The starting design was a 67-residue minibinder against a Uma2 family endonuclease from Verrucomicrobiota. No experimental measurements were used, so all structures and binding effects here are computational predictions.

Target: MVTETLEKPLSYEEERGKPMPSENHAAIQINLGVEFARHREFRTYSELTLEFEGKTYTPDLSVYPRKALDLRHDQIRRTDPPLLVVEIFSPRQGYQDVMEKVDVYFRNGVKSCWIVSPPIHTITILGADGREEHHHSGVAKDPVTGLTADLEAVFS

Starting binder: NEEYQREIIELFRLQQAIALYNRKRRSEEEIEERMREHRRLFRPLLSPEFQAEMDRIYEAFLAKLRQ

Structure prediction before any mutation:
Amino acid sequence: MVTETLEKPLSYEEERGKPMPSENHAAIQINLGVEFARHREFRTYSELTLEFEGKTYTPDLSVYPRKALDLRHDQIRRTDPPLLVVEIFSPRQGYQDVMEKVDVYFRNGVKSCWIVSPPIHTITILGADGREEHHHSGVAKDPVTGLTADLEAVFS
Amino acid sequence: NEEYQREIIELFRLQQAIALYNRKRRSEEEIEERMREHRRLFRPLLSPEFQAEMDRIYEAFLAKLRQ
Repeated sequence: MVTETLEKPLSYEEERGKPMPSENHAAIQINLGVEFARHREFRTYSELTLEFEGKTYTPDLSVYPRKALDLRHDQIRRTDPPLLVVEIFSPRQGYQDVMEKVDVYFRNGVKSCWIVSPPIHTITILGADGREEHHHSGVAKDPVTGLTADLEAVFS
Repeated sequence: NEEYQREIIELFRLQQAIALYNRKRRSEEEIEERMREHRRLFRPLLSPEFQAEMDRIYEAFLAKLRQ
């Protein structure tokens, strides 16, 4: 006889490994998504859950090569890495948690990570190869994907 | 305003953590120059109390880097 244990639902933060978004975080997430969506060779996902090393992660945005969706066969998580992830820093997220996630993303095949720092109006672009760029104004361009974002539009 | 200043301190610590993550790809001089620039940009956003905290964090980082 097999005894089943009832599983409790994961909280938002447990399932995604990040705090609930603030107003500023939510606004910036969609603004950056709009900037990325102009690049039709890619598909940008908001809040897509990834699974790496037996744990789940939900970057604020993730970017893959564009492929048609299969609306008849949905998935709640992916195990293949995106080309690029975005992490928007929020008041409740510690810097160590951000860097731990960045390390996991890179060792699992993500190529670029954008860290958005709203209080200082900055986008930091990190590459798996150790590239490091800090943008405070103008247009940030990702060296791997060629994706661009106008910082004025992102922080408005 | 205190919450904002604490977030600025956390972002400064993030920049230090990024620098350490990429440490093997950078000279100490490059890292020090980058941190000096971040300190210059972040420090004016803080009250004197939080400026002092940032200065302590900065000096501790330099000591660690030089080991």

The binder's first helix made most of the contact. Its Leu11, Leu14 and Ile18 lay along a largely hydrophobic stretch of the target that included Phe89, Tyr95, Met99, Ile120 and Leu126, and its Tyr21 hydrogen-bonded to the target's Asp103. The second helix reached the target's Ile120, Glu132 and His134.

## Step 1: N22L

The bottom line on N22L was much poorer predicted binding. The binder's Asn22 had hydrogen-bonded to the target's Glu132. Leucine still touched Gly130 and Glu132 but could not donate that bond, a plausible cost in this setting.

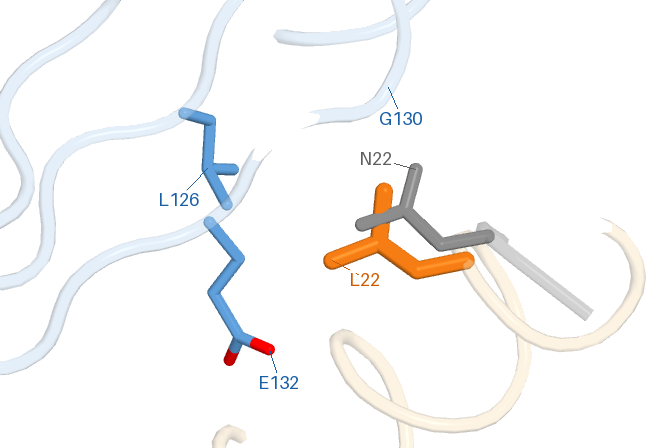
N22L near the target's Gly130 and Glu132, with the old side chain gray, the new one orange and target residues blue. The close-ups each come from a single predicted structure, whose polar contacts are dashed; some don't hold up in repeat predictions, and the text doesn't count them.

## Step 2: E3S, E10A, L14M, L41V

These replacements sharply weakened predicted binding. Alanine lost Glu10's hydrogen bond to the backbone of the target's Tyr95, and Met14 traded the target's Met99 for Ile115. Positions 3 and 41 had little or no contact either way. The lost bond may have mattered, but no replacement was isolated.

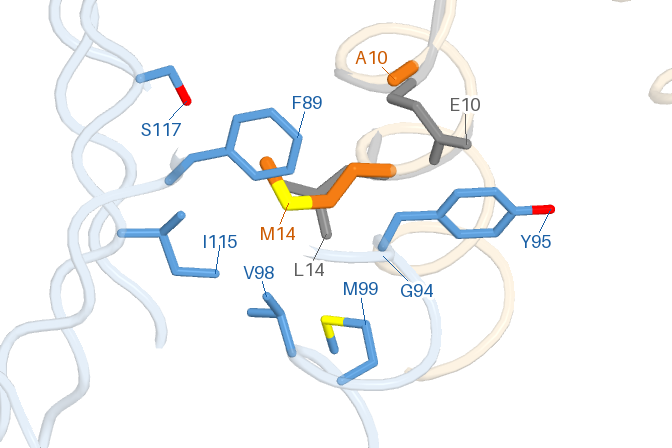
L14M and E10A with the target's Phe89, Tyr95, Met99 and Ile115.

## Step 3: I18T

With I18T engineered in, the target was predicted to find the binder a far looser partner. Threonine kept Ile18's contacts with the target's Met99 and Leu126 and exchanged Glu132 for Thr124. A smaller, polar side chain probably covered this greasy patch less well.

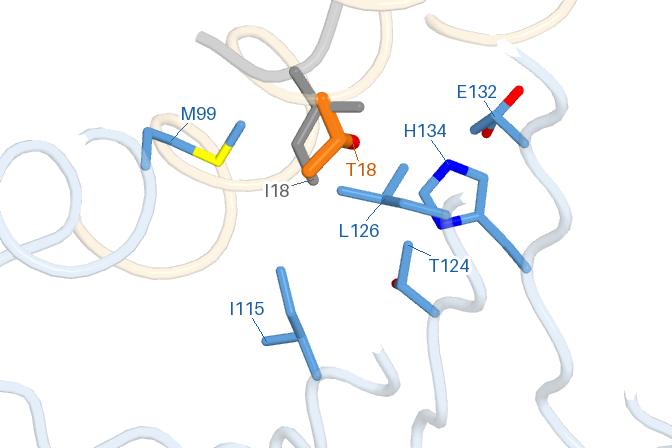
I18T among the target's Met99, Thr124, Leu126 and Glu132.

## Step 4: L14Y

Upon L14Y, the modelled complex formed much less readily. Leu14 had nestled among the target's Phe89, Tyr95, Val98 and Met99, whereas the variant could not be placed reliably. Tyrosine was probably too bulky or polar for that hollow.

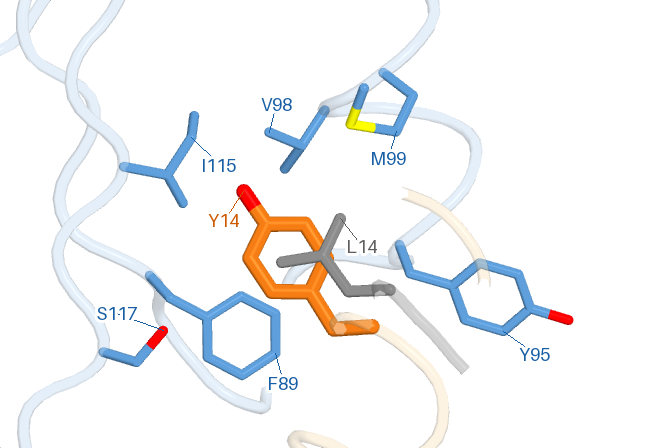
L14Y with the target's Phe89, Tyr95, Val98 and Met99.

## Step 5: E7L, L11F, R13Q, Q15S

The verdict here was far poorer predicted binding. The original residues had touched the target's Pro91, Pro119, Phe89 and Tyr95, and Gln15 had hydrogen-bonded to its His134. Crowding by the binder's Phe11 was one possibility, but without a dependable pose the cause stayed open.

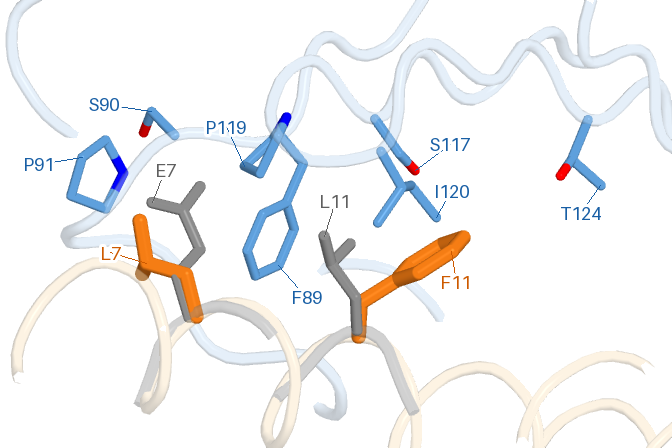
L11F and E7L, laid onto the earlier design's pose, near the target's Phe89, Pro91 and Pro119.

## Step 6: A17V

A17V greatly weakened computed binding. Ala17 had rested against the target's Tyr95, and the variant's position was uncertain. Branched valine may have lacked room there, and it also suits helices less well than alanine.

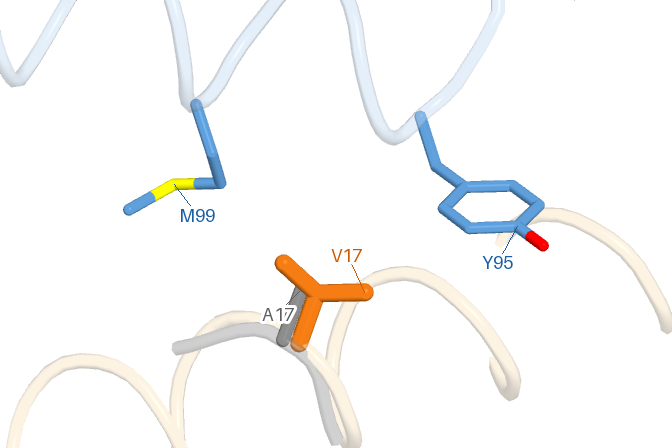
A17V beside the target's Tyr95 and Met99.

## Step 7: E7K, L11V, L14F, Y21F

Given these replacements, the binder was expected to be a much looser partner, and no trustworthy pose emerged. Phe14 put a ring into the leucine's hollow, while Phe21 lacked the hydroxyl that had bonded to the target's Asp103. Either could have hurt, as could the changes at positions 7 and 11.

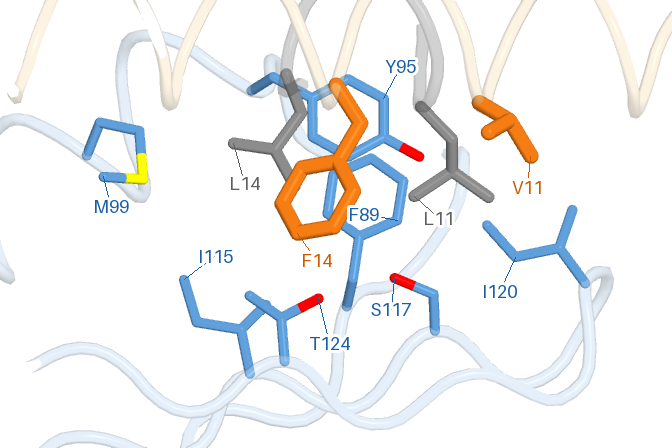
L14F and L11V near the target's Phe89, Tyr95 and Ile120.

## Step 8: L41F

Upon L41F, the predicted complex formed more readily. Leu41, on the second helix, had only grazed the target's His136. Phenylalanine lay against both His136 and Ile120, apparently filling spare room. The binder's Tyr4 and Arg25 also gained hydrogen bonds to target backbone, although its Arg34 let go of the target's His134. This became the best design so far.

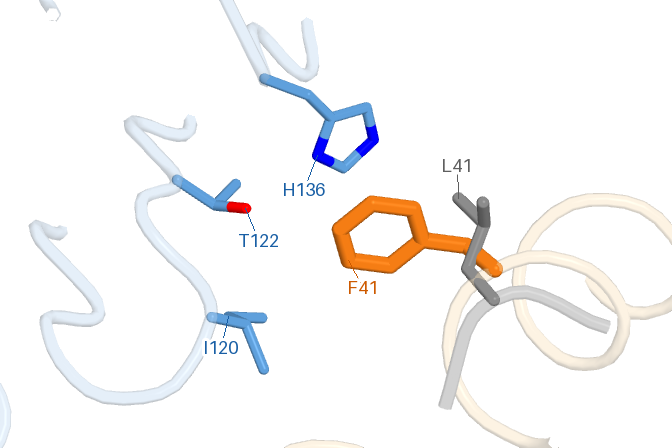
L41F with the target's Ile120, Thr122 and His136.

## Step 9: Q15F, N22L, R25K, H38Q

The bottom line on this set was improved predicted binding, and all four were carried forward. Phe15 exchanged glutamine's hydrogen bond to the target's His134 for contact with Ile120 and His134. Leu22 again lost the bond to Glu132, Lys25 gave up arginine's bonds to the backbone of Ala128 and Asp129, and Gln38 only brushed His134.

The added nonpolar burial may have outweighed those losses. N22L had been costly alone in step 1, so its effect either depended on context or was offset here.

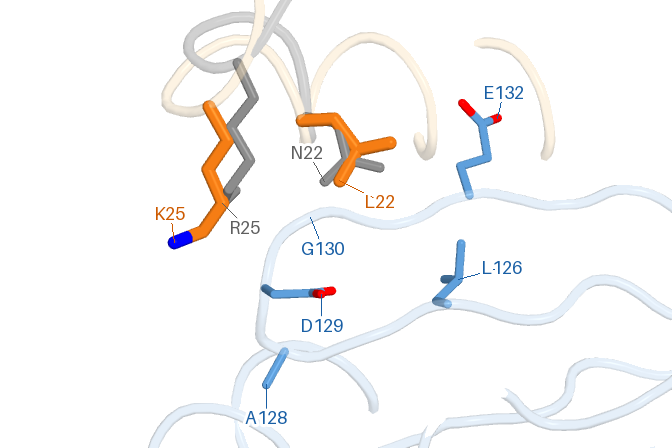
R25K and N22L near the target's Ala128, Asp129, Gly130 and Glu132.

## Step 10: K25N

K25N weakened predicted binding relative to the step 9 design. Lys25 had lain along the target's Asp129 and Gly130, which asparagine scarcely reached. Length, and perhaps positive charge near the aspartate, seemed useful. A salt bridge gained between the binder's Arg26 and the target's Glu132 did not compensate.

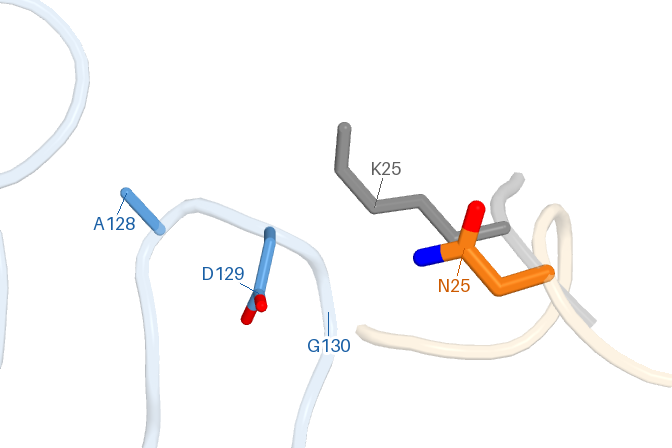
K25N beside the target's Asp129 and Gly130.

## Step 11: F15A, A19E, Y21K, L22F

With these engineered in, the target was predicted to find the binder a far looser partner. Ala15 lost the ring's contacts, and Glu19 brought negative charge near the target's Glu132. Lys21 kept Met99 but lost Asp103 and Phe106, while Phe22 shifted from Glu132 to Leu126. Both lost packing and repulsion could have contributed.

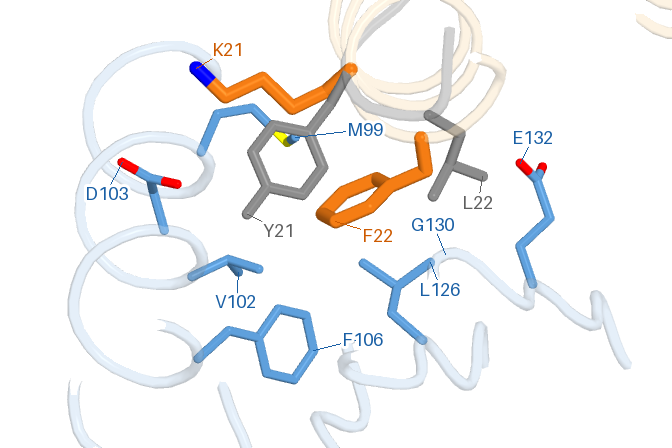
Y21K and L22F with the target's Met99, Asp103, Phe106 and Leu126.

## Step 12: I8V, L11I, R13E, P44S

Upon these replacements, the modelled complex formed more readily, giving a new best design so far. Ile11 kept leucine's target partners (Phe89, Ser117, Pro119 and Ile120), and Glu13 stayed against Tyr95. Val8 remained marginal and Ser44 made no lasting contact.

The target's Ile120 gained the binder's Leu45 and lost its Phe41. Removing a proline may have relaxed the second helix, but the contacts did not clearly explain the gain.

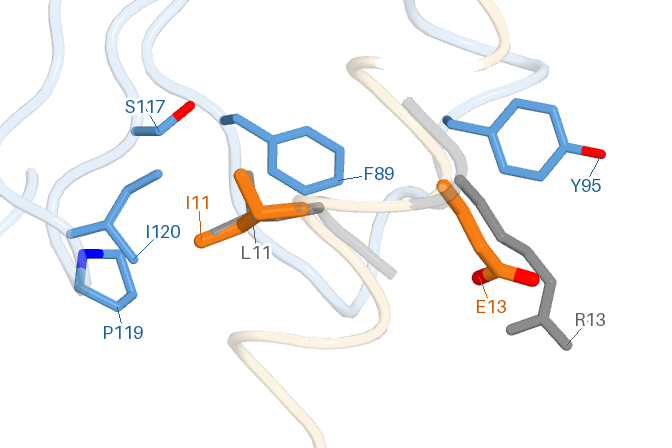
L11I and R13E with the target's Phe89, Tyr95, Pro119 and Ile120.

## Step 13: Q5N, Y21R, R34I, F41Y

The result was much poorer predicted binding. Arg21 formed a salt bridge with the target's Asp103 but lost Phe106, and Ile34 gave up the bridge to Glu132. Tyr41 added a hydrogen bond to the backbone of the target's Ile120, while Asn5 stayed clear. The new polar contacts apparently could not cover the losses.

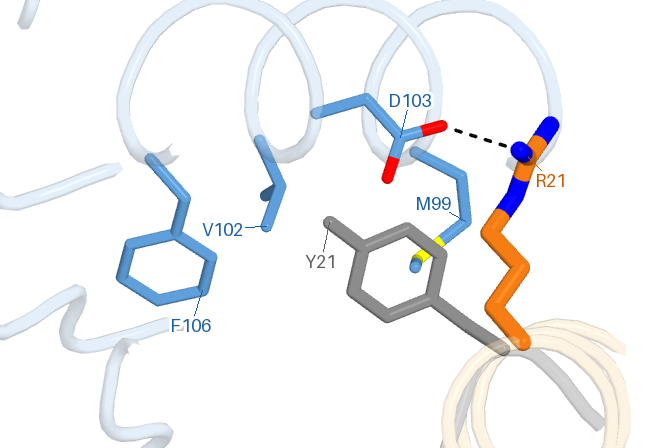
Y21R with the target's Met99, Asp103 and Phe106.

## Step 14: E13R, F15Q, Y21R, Q38T

This combination strongly weakened computed binding. Arg21 again bridged to the target's Asp103 without reaching Phe106. Gln15 replaced the ring's packing with a hydrogen bond to the target's Thr124, Arg13 stayed on Tyr95, and Thr38 fell out of contact. Losing the aromatic rings was a likely cause, though neither was tested alone.

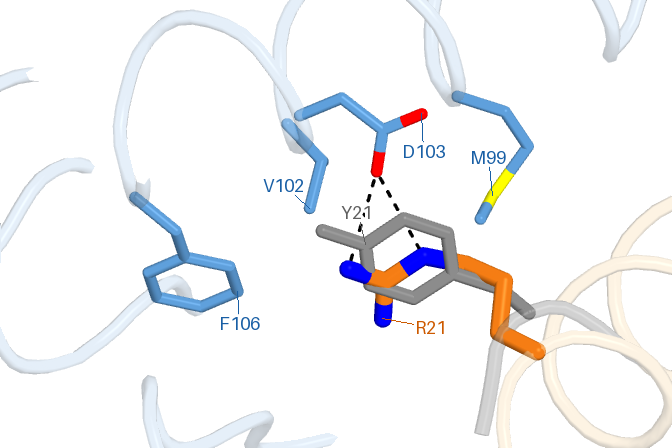
Y21R near the target's Val102, Asp103 and Phe106.

## Step 15: Y4L, I18H, Y21N, F41N

Carrying these replacements, the binder was expected to be a far looser partner, and it could not be positioned with confidence. Leu4 could not make tyrosine's hydrogen bond to the backbone of the target's Pro119. The others put polar groups where hydrophobic side chains had met the target's Met99, Leu126, Phe106 and His136, which probably suited those surfaces poorly.

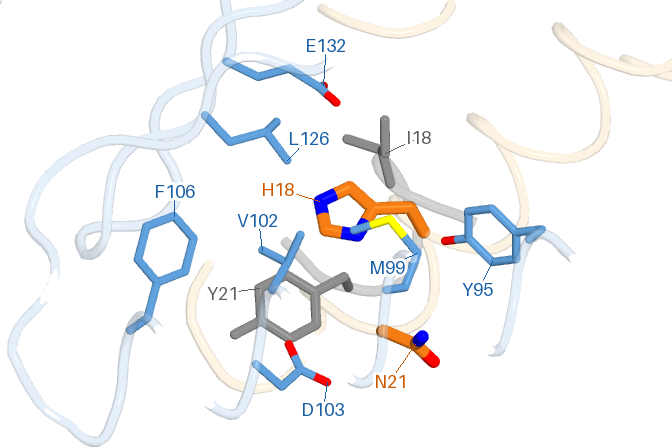
I18H and Y21N with the target's Met99, Phe106 and Leu126.

## Step 16: F15L, K25R, F61L, K64Q

Upon this set, the predicted complex formed far less readily. Leu15 kept the target's His134 and reached Thr124, but lost Ile120 and Thr122. Arg25 held Asp129 without Gly130. On the third helix, Leu61 and Gln64 both lost touch with the target's Tyr95. Leucine may have been too small to stand in for either ring.

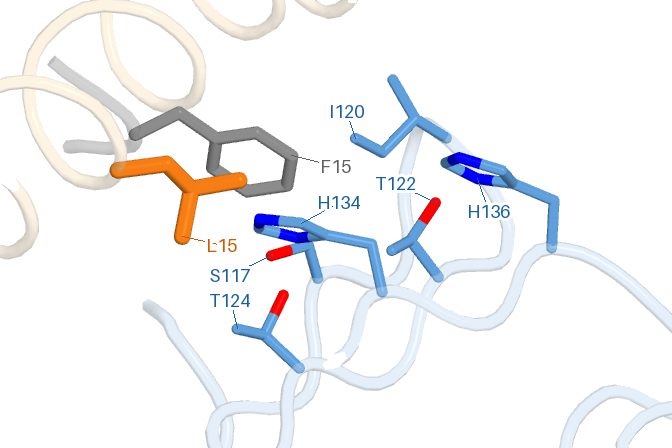
F15L among the target's Ile120, Thr122, Thr124 and His134.

## Step 17: R39H

The bottom line on R39H was poorer predicted binding. Neither side chain made lasting contact with the target, though the binder's Leu45 came away from the target's Ile120. Any effect was presumably indirect, perhaps through the second helix.

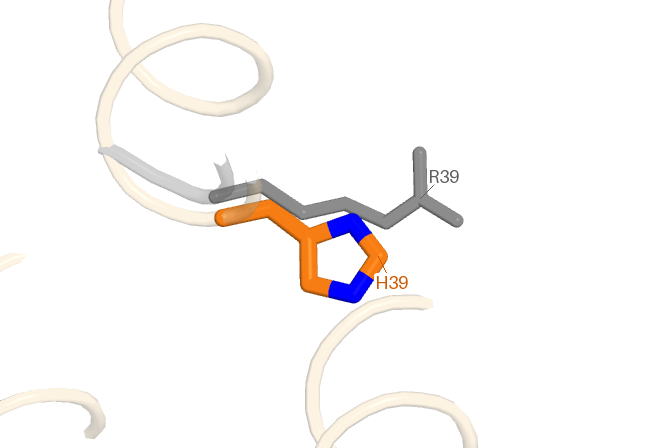
R39H, with no target residue close enough to be drawn.

## The final design

The step 12 design was the best overall, with a confidently modelled interface and far better predicted binding than the start. It carried I8V, L11I, R13E, Q15F, N22L, R25K, H38Q, L41F and P44S.

Final binder: NEEYQREVIEIFELFQAIALYLRKKRSEEEIEERMREQRRFFRSLLSPEFQAEMDRIYEAFLAKLRQ

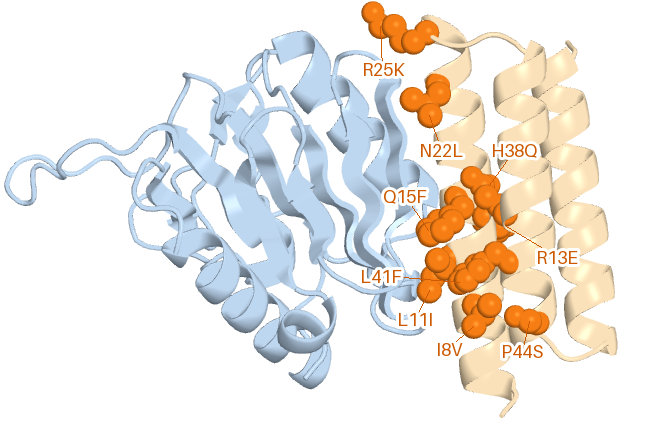
The final complex, with the target pale blue, the binder pale orange and side chains that differ from the start as orange spheres.

## What this target wants

The predictions favored a closely fitted, hydrophobic face on the binder's first helix. That meant isoleucine or leucine at 11, leucine at 14, alanine at 17 and isoleucine at 18, covering the target's Phe89, Tyr95, Met99 and Leu126. They also favored phenylalanine at 15 and 41, near the target's Ile120, His134 and His136, and tyrosine at 21, which could touch Phe106 while bonding to Asp103. Only for position 41 was a gain isolated.

Around the edge, the favored design set Lys24, Lys25 and Arg34 against the target's acidic Asp103, Asp129 and Glu132. The predictions argued against extra bulk at binder positions 14 and 17, polar residues at 18 and a short side chain at 25. Less directly, they discouraged giving up the rings at 15 and 21, even for a new hydrogen bond or salt bridge.